The target was a DUF5615 domain-containing protein from an unclassified Nitrosopumilus.

Target sequence: MHSWFLKVILDVPMENLRGILSDRGWDVVTVTEELGSEKESRSDTNILRYAQDNDVIVATIDRKFVCRLREAGVKVVTLDVKDMADIMDEKLKLETC

Starting nanobody, numbered sequentially along its chain: QVQLQESGGGSVQAGGSLRLSCVASGSIRDIKIMDWYRQAPGKQRELVAGINKPGQTGYGDFVKGRFTISRDNAKNTVYLQMDSLKPEDTAVYYCAALLRRGRSREDYYWGHGTQVTVSS

In silico complex, binder last:
Amino acid sequence: MHSWFLKVILDVPMENLRGILSDRGWDVVTVTEELGSEKESRSDTNILRYAQDNDVIVATIDRKFVCRLREAGVKVVTLDVKDMADIMDEKLKLETC
Amino acid sequence: QVQLQESGGGSVQAGGSLRLSCVASGSIRDIKIMDWYRQAPGKQRELVAGINKPGQTGYGDFVKGRFTISRDNAKNTVYLQMDSLKPEDTAVYYCAALLRRGRSREDYYWGHGTQVTVSS
């Protein structure tokens, strides 16, 4: 592997995306894999530090953590709750019968 | 058995263009990364361009926008469009690929290489 492509670390709530994103060809790891299973090891502070040290993107849905990461200059990818609601709205409309 | 086969090399005058192709064949489950490398006589092999499955691309600094990598997933083929060629681009160009073959095993494979010669 070479450093030209994005590398992403998945925050704990998003870790079930690991297999899917990897199958789609993204270079992804999880917080549990890199920092361990202990709650203390997987703190927001440790995730932020890991991302800074390794120059990786953090994927998270925690709005406060998103703000903290951006303020620290860490690249962030997130799934907006509004965007998920828009998708759900579309699907619910198709269930009218 | 996985095979990578390059084609499209040849001789051109400086300022000319060539398009290299690399076809992947065999028992391939998934191609994660396709790369082009080159090696000139007496020099170390160097990474020219790469493309991953989502379509992200990268280029060596010496490319300076002259080369374009692309991929055709339906044909398991990667291309390197080489424009504004210079004599220093003369090298053997190798296709390389990171392939997924089983549950989670990933192996890196190399093609045979194709000669590119650019005359002054």
């Amino acid at each position: 592997m070479h450093s030209w492509f994005l590398k992403v670390i998945l925050d704990v709530p998003m870790e079930n995306l690991r297999g899917i994103l990897s199958d789609r060809g993204w270079d992804v790891v999880t917080v549990t894999e890199e920092l361990g299973s202990e709650k203390e090891s997987r703190s927001d502070t440790n995730i932020l530090r890991y991302a800074q040290d390794n120059d990786v993107i953090v994927a998270t849905i925690d709005r406060k953590f998103v703000c903290r990461l951006r303020e620290a200059g860490v690249k962030v990818v997130t799934l907006d709750v509004k965007d998920m609601a828009d998708i759900m709205d579309e699907k619910l409309k198709l269930e009218t019968c | 058995q996985v095979q990578l086969q390059e084609s499209g090399g040849g001789s051109v005058q400086a300022g000319g263009s060539l398009r290299l192709s690399c076809v992947a064949s065999g028992s391939i489950r998934d191609i994660k990364i396709m790369d082009w490398y080159r090696q000139a006589p007496g020099k170390q092999r160097e990474l020219v361009a790469g493309i991953n499955k989502p379509g992200q691309t990268g280029y060596g600094d010496f490319v300076k926008g002259r080369f374009t990598i692309s991929r055709d997933n339906a044909k398991n083929t990667v291309y390197l469009q080489m424009d504004s060629l210079k004599p220093e681009d003369t090298a053997v160009y190798y296709c390389a690929a990171l392939l997924r073959r089983g549950r989670s095993r990933e192996d890196y494979y190399w093609g045979h290489g194709t000669q590119v010669t650019v005359s002054s």

All structures and binding outcomes described here were predicted by computation, and none was measured in an assay.

## Round 1: positions 33 and 50

I33L with G50N: a far worse predicted binder than the starting design. In the nanobody, CDR1 Ile33 had rested against target Met1 and Phe5, while CDR2 Gly50 grazed target Trp4 and Phe5. The variant could not be placed reliably, perhaps because reshaping one side chain and adding another crowded these rings.

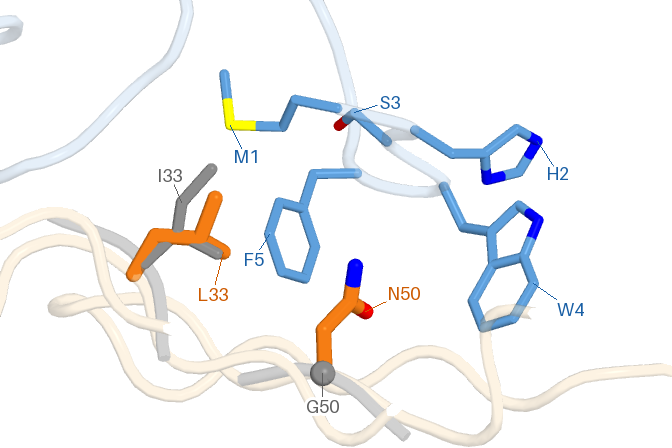
I33L and G50N near target Met1, His2, Trp4 and Phe5, with old side chains gray, new ones orange and target residues blue. Throughout, dashed lines are the polar contacts of just the one model drawn; some don't hold up in repeat predictions, and the text doesn't count them.

## Round 2: positions 57 and 59

The T57I/Y59A variant looked like a better binder than the starting design in the prediction. In CDR2, Thr57 had brushed target Phe5, and Ile57 also reached Trp4, while Ala59 kept the tyrosine's faint contact with that tryptophan. Binder Asp35 gained packing against target His2. A more hydrophobic residue at 57 may have suited the aromatic patch, though neither swap was tested alone. This variant became the parent sequence.

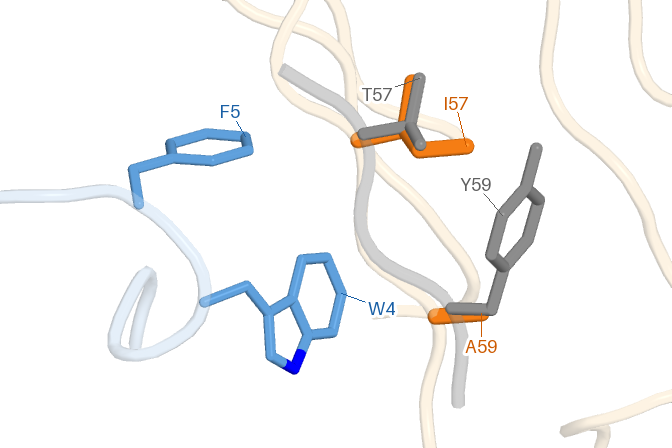
T57I and Y59A beside target Trp4 and Phe5.

## Round 3: positions 33 and 108

The I33P/Y108I variant, modelled with the target, was seemingly a much weaker binder. In the parent sequence, Ile33 lay against target His2 and Phe5, and CDR3 Tyr108 hydrogen-bonded to that histidine. Proline kept only Phe5, Ile108 made no lasting contact, and binder Arg100 approached the similarly charged target Lys7. A looser hold on His2 probably contributed.

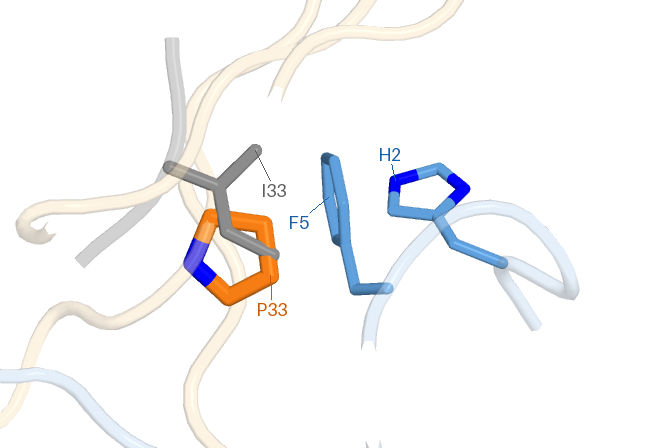
I33P beside target His2 and Phe5.

## Round 4: positions 35 and 58

D35N with G58L: a far worse predicted binder. CDR1 Asp35 had hydrogen-bonded and packed with target His2, and CDR2 Gly58 had skimmed target Trp4 and Phe5. No convincing complex emerged. A neutral amide may have been a poorer partner for histidine, or leucine may have lacked room.

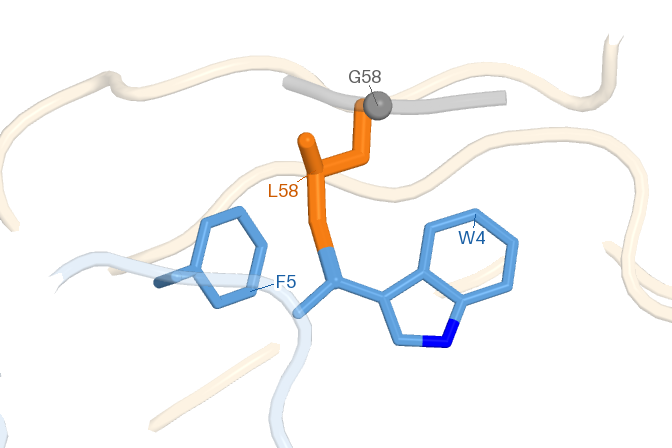
G58L beside target Trp4 and Phe5.

## Round 5: positions 59 and 98

The A59Q/L98A variant looked like a worse binder than the parent sequence when modelled. Binder Gln59 only grazed target Trp4, as alanine had. Shortening CDR3 Leu98 removed a light contact with target His2, although framework Leu47 now packed against that histidine. These small shifts did not clearly explain the decline.

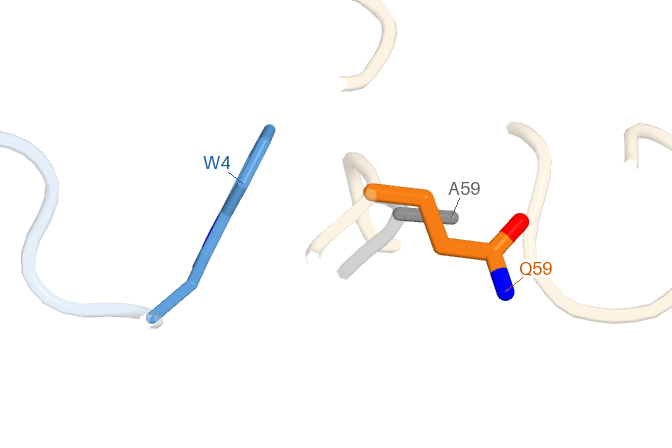
A59Q beside target Trp4.

## Round 6: positions 52 and 57

Modelled in complex, the N52W/I57Y variant was seemingly a much weaker binder. CDR2 Asn52 had sat against target Phe5, with binder Ile57 at the edge of the same patch. The variant's position was uncertain, possibly because tryptophan could not fit a space occupied by a small amide.

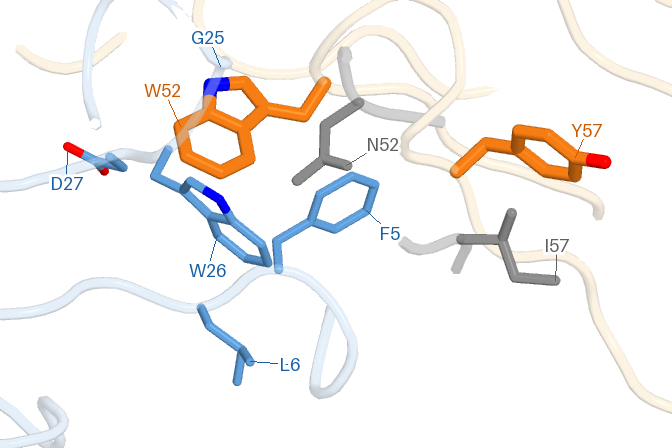
N52W and I57Y near target Phe5, Leu6, Gly25 and Trp26.

## Round 7: positions 51 and 57

I51T with I57F: essentially no change in predicted binding. Both CDR2 positions still touched target Phe5 lightly, although binder Phe57 lost the isoleucine's marginal contact with target Trp4. These peripheral sites appeared tolerant, even of an aromatic ring at 57, but neither swap was kept.

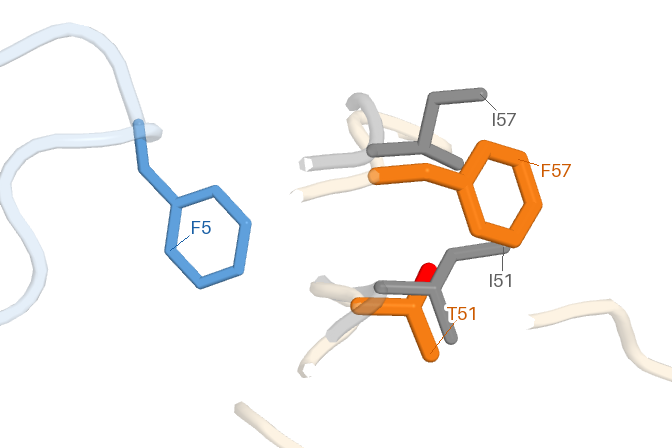
I51T and I57F beside target Phe5.

## Round 8: positions 52 and 54

The N52M/P54W variant looked like a far worse binder in the prediction. Binder Asn52 had met target Phe5, and CDR2 Pro54 had nestled against target Gly25 and Trp26. No dependable arrangement was found. Glycine allows a close approach to the backbone, so the enlarged side chains may have disrupted a snug fit.

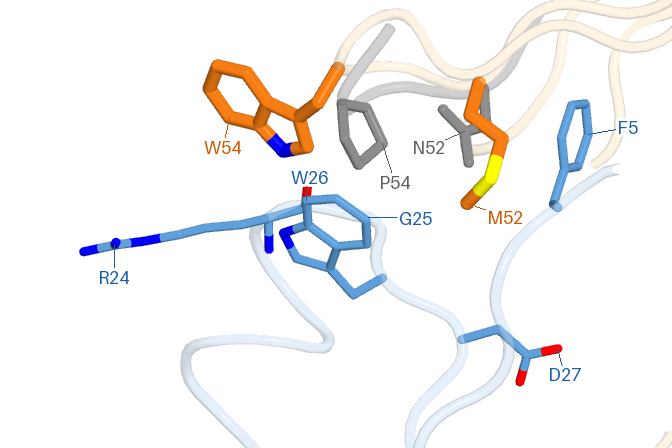
N52M and P54W, overlaid on the parent pose, near target Phe5, Gly25 and Trp26.

## Round 9: positions 33 and 58

The modelled I33M/G58R variant was seemingly a much weaker binder. Flexible methionine replaced the branched binder Ile33 against target His2 and Phe5, and long, charged arginine replaced binder Gly58 beside target Trp4. Either could have spoiled the fit, but the complex was too uncertain to show which.

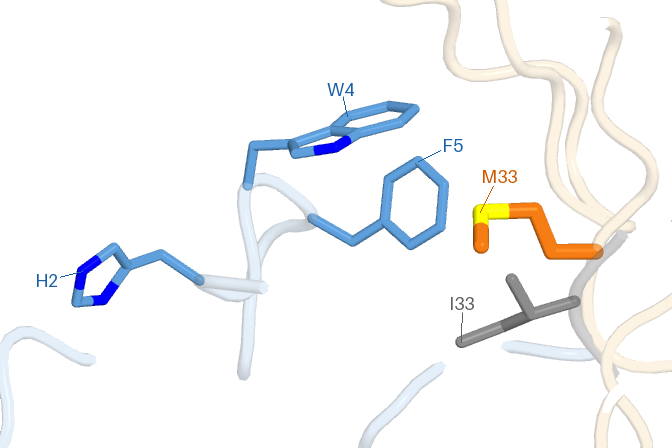
I33M near target His2, Trp4 and Phe5.

## Round 10: positions 32 and 58

K32G with G58E: a far worse predicted binder. CDR1 Lys32 had hydrogen-bonded to the backbone of target Ser22. Glycine removed that side chain and may have loosened the loop, while glutamate brought bulk and charge to a site facing target Trp4 and Phe5. The variant had no clear binding orientation.

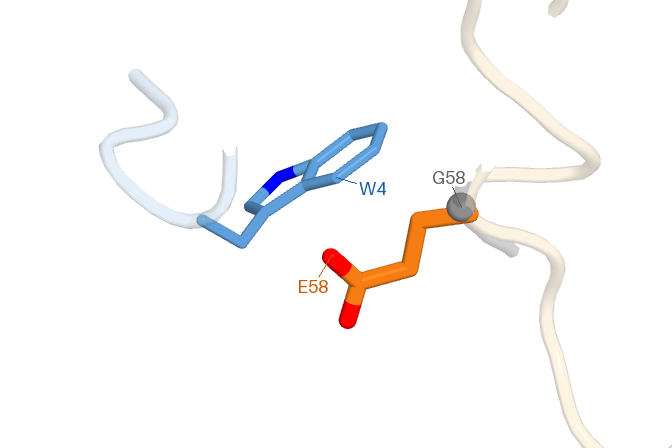
G58E beside target Trp4.

## Round 11: positions 32 and 100

The K32S/R100L variant looked like a worse binder than the parent sequence by computation. Binder Ser32 lost the lysine's hydrogen bond to target Ser22, presumably for lack of reach. In CDR3, Leu100 packed against target Asp27, which arginine had only brushed, but a hydrocarbon beside a carboxylate probably offered little compensation.

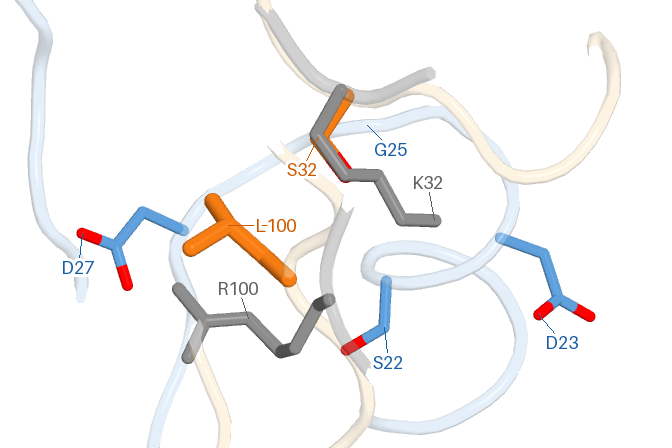
K32S and R100L near target Ser22, Asp23, Gly25 and Asp27.

## Round 12: positions 54 and 100

The P54D/R100T variant, modelled with the target, was seemingly a much weaker binder. Aspartate replaced the nonpolar ring that had lain against target Gly25 and Trp26, and threonine removed a positive charge near target Asp27. New contacts could not be assigned, but burying an acid beside tryptophan would likely have been costly.

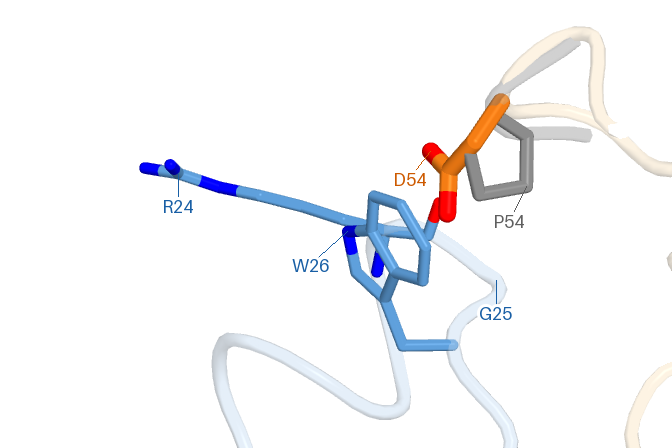
P54D, overlaid on the parent pose, near target Arg24, Gly25 and Trp26.

## Round 13: positions 54 and 103

P54I with R103Y: a far worse predicted binder, with no trustworthy placement. CDR3 Arg103 had made no persistent contact, so suspicion fell on the loss of binder Pro54 from target Gly25 and Trp26. Since isoleucine is also nonpolar, proline's compact shape or backbone restraint may have mattered more than hydrophobicity.

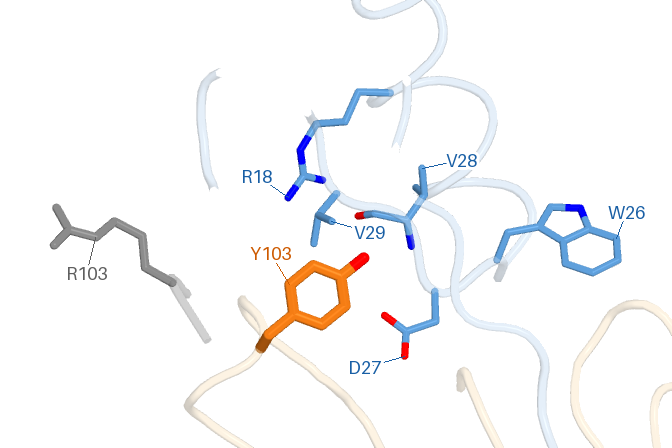
R103Y, overlaid on the parent pose, near target Arg18, Trp26, Asp27 and Val28.

## Round 14: positions 53 and 58

The K53N/G58V variant looked like a far worse binder when modelled. CDR2 Lys53 had stretched along target Arg24 and Gly25 and hydrogen-bonded to the backbone of Asp23. The new complex was poorly defined. Asparagine may have been too short, or valine too bulky beside target Trp4 and Phe5.

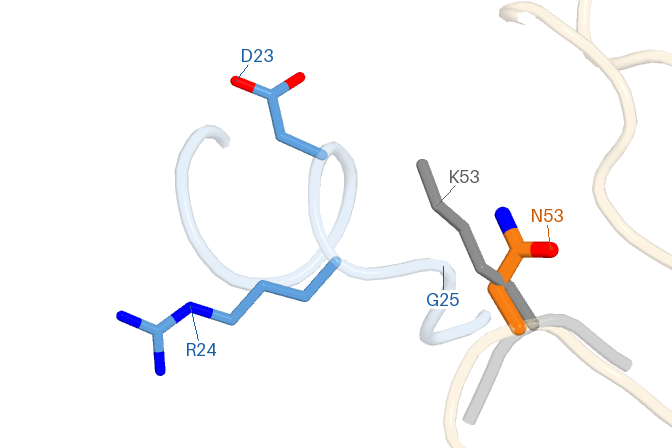
K53N near target Asp23, Arg24 and Gly25.

## Round 15: positions 30 and 51

The D30V/I51S variant, modelled in complex, was seemingly a stronger binder. CDR1 Asp30 had lacked a stable contact, whereas Val30 packed against target Asp23, and binder Arg29 gained a salt bridge to that same acid. Binder Lys32 gained a hydrogen bond to target Ser22 and packing against Gly25, although binder Gln56 lost its packing against target Trp26.

Binder Ser51 merely grazed target Phe5, as isoleucine had. Removing a negative charge near target Asp23 was thus a plausible explanation, though the swaps were not separated. Both entered the parent sequence.

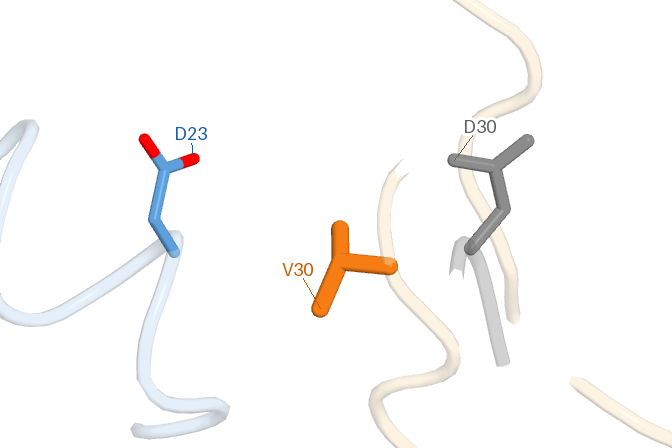
D30V beside target Asp23.

## Round 16: positions 29 and 52

R29Y with N52Y: a far worse predicted binder. Tyrosine could not reproduce the salt bridge from binder Arg29 to target Asp23, and it was much larger than binder Asn52, which had abutted target Phe5. Lost attraction, crowding or both may explain why no credible complex formed.

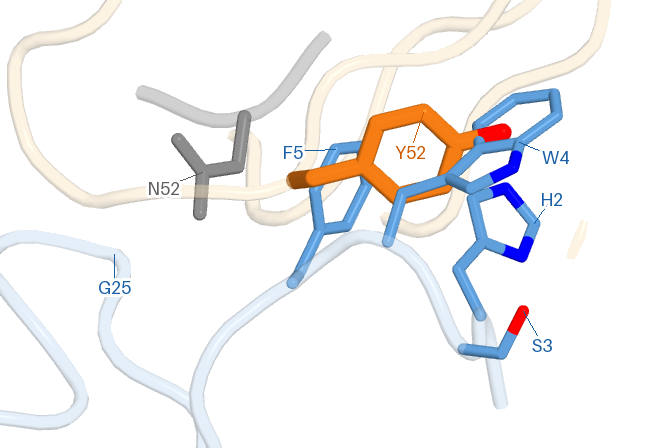
N52Y, overlaid on the parent pose, near target His2, Trp4, Phe5 and Gly25.

## Round 17: positions 53 and 54

The K53H/P54T variant looked like a far worse binder than the parent sequence in the prediction. Binder Lys53 and Pro54 had together covered target Asp23 through Trp26. The variant could not be positioned with confidence, perhaps because histidine lacked lysine's reach and threonine lacked proline's rigidity.

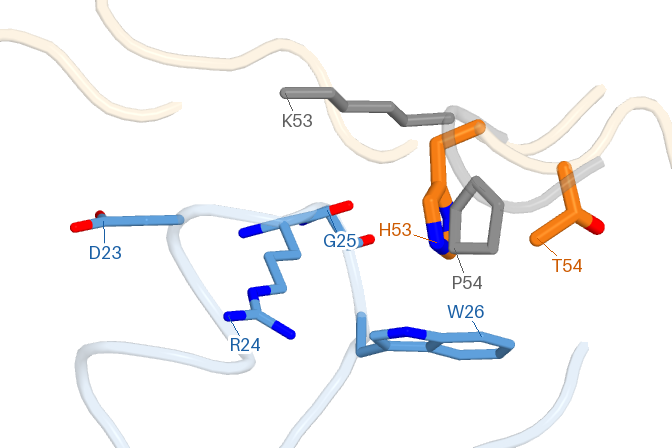
K53H and P54T near target Asp23, Arg24, Gly25 and Trp26.

## The resulting design

The best design came from round 15 and carried D30V, I51S, T57I and Y59A. It was predicted to bind far better than the starting nanobody, with moderate confidence in its interface.

Final sequence: QVQLQESGGGSVQAGGSLRLSCVASGSIRVIKIMDWYRQAPGKQRELVAGSNKPGQIGAGDFVKGRFTISRDNAKNTVYLQMDSLKPEDTAVYYCAALLRRGRSREDYYWGHGTQVTVSS

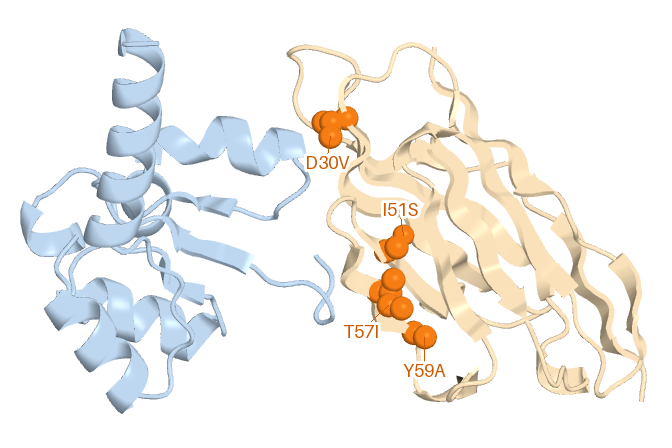
The final complex, with the target pale blue, the binder pale orange and side chains differing from the start as orange spheres.

Around target His2, Trp4, Phe5 and Leu6, the predictions favored a binder with aliphatic packing from Ile33 and Leu47, an acidic hydrogen-bond partner in Asp35, a compact Asn52, and Gln56 bonding to the target backbone. Along target Ser22 to Trp26, they favored long lysines at binder positions 32 and 53, a rigid Pro54, and nonpolar Val30. Binder Arg29 and Arg100 supplied positive charge, forming salt bridges with target Asp23 in the final model.

Binder positions 51, 57 and 59 allowed some variation. The predictions argued against enlarging the binder's Asn52 or Gly58, replacing its Ile33 or Pro54, or shortening its contacting lysines, although each warning was inferred from paired swaps.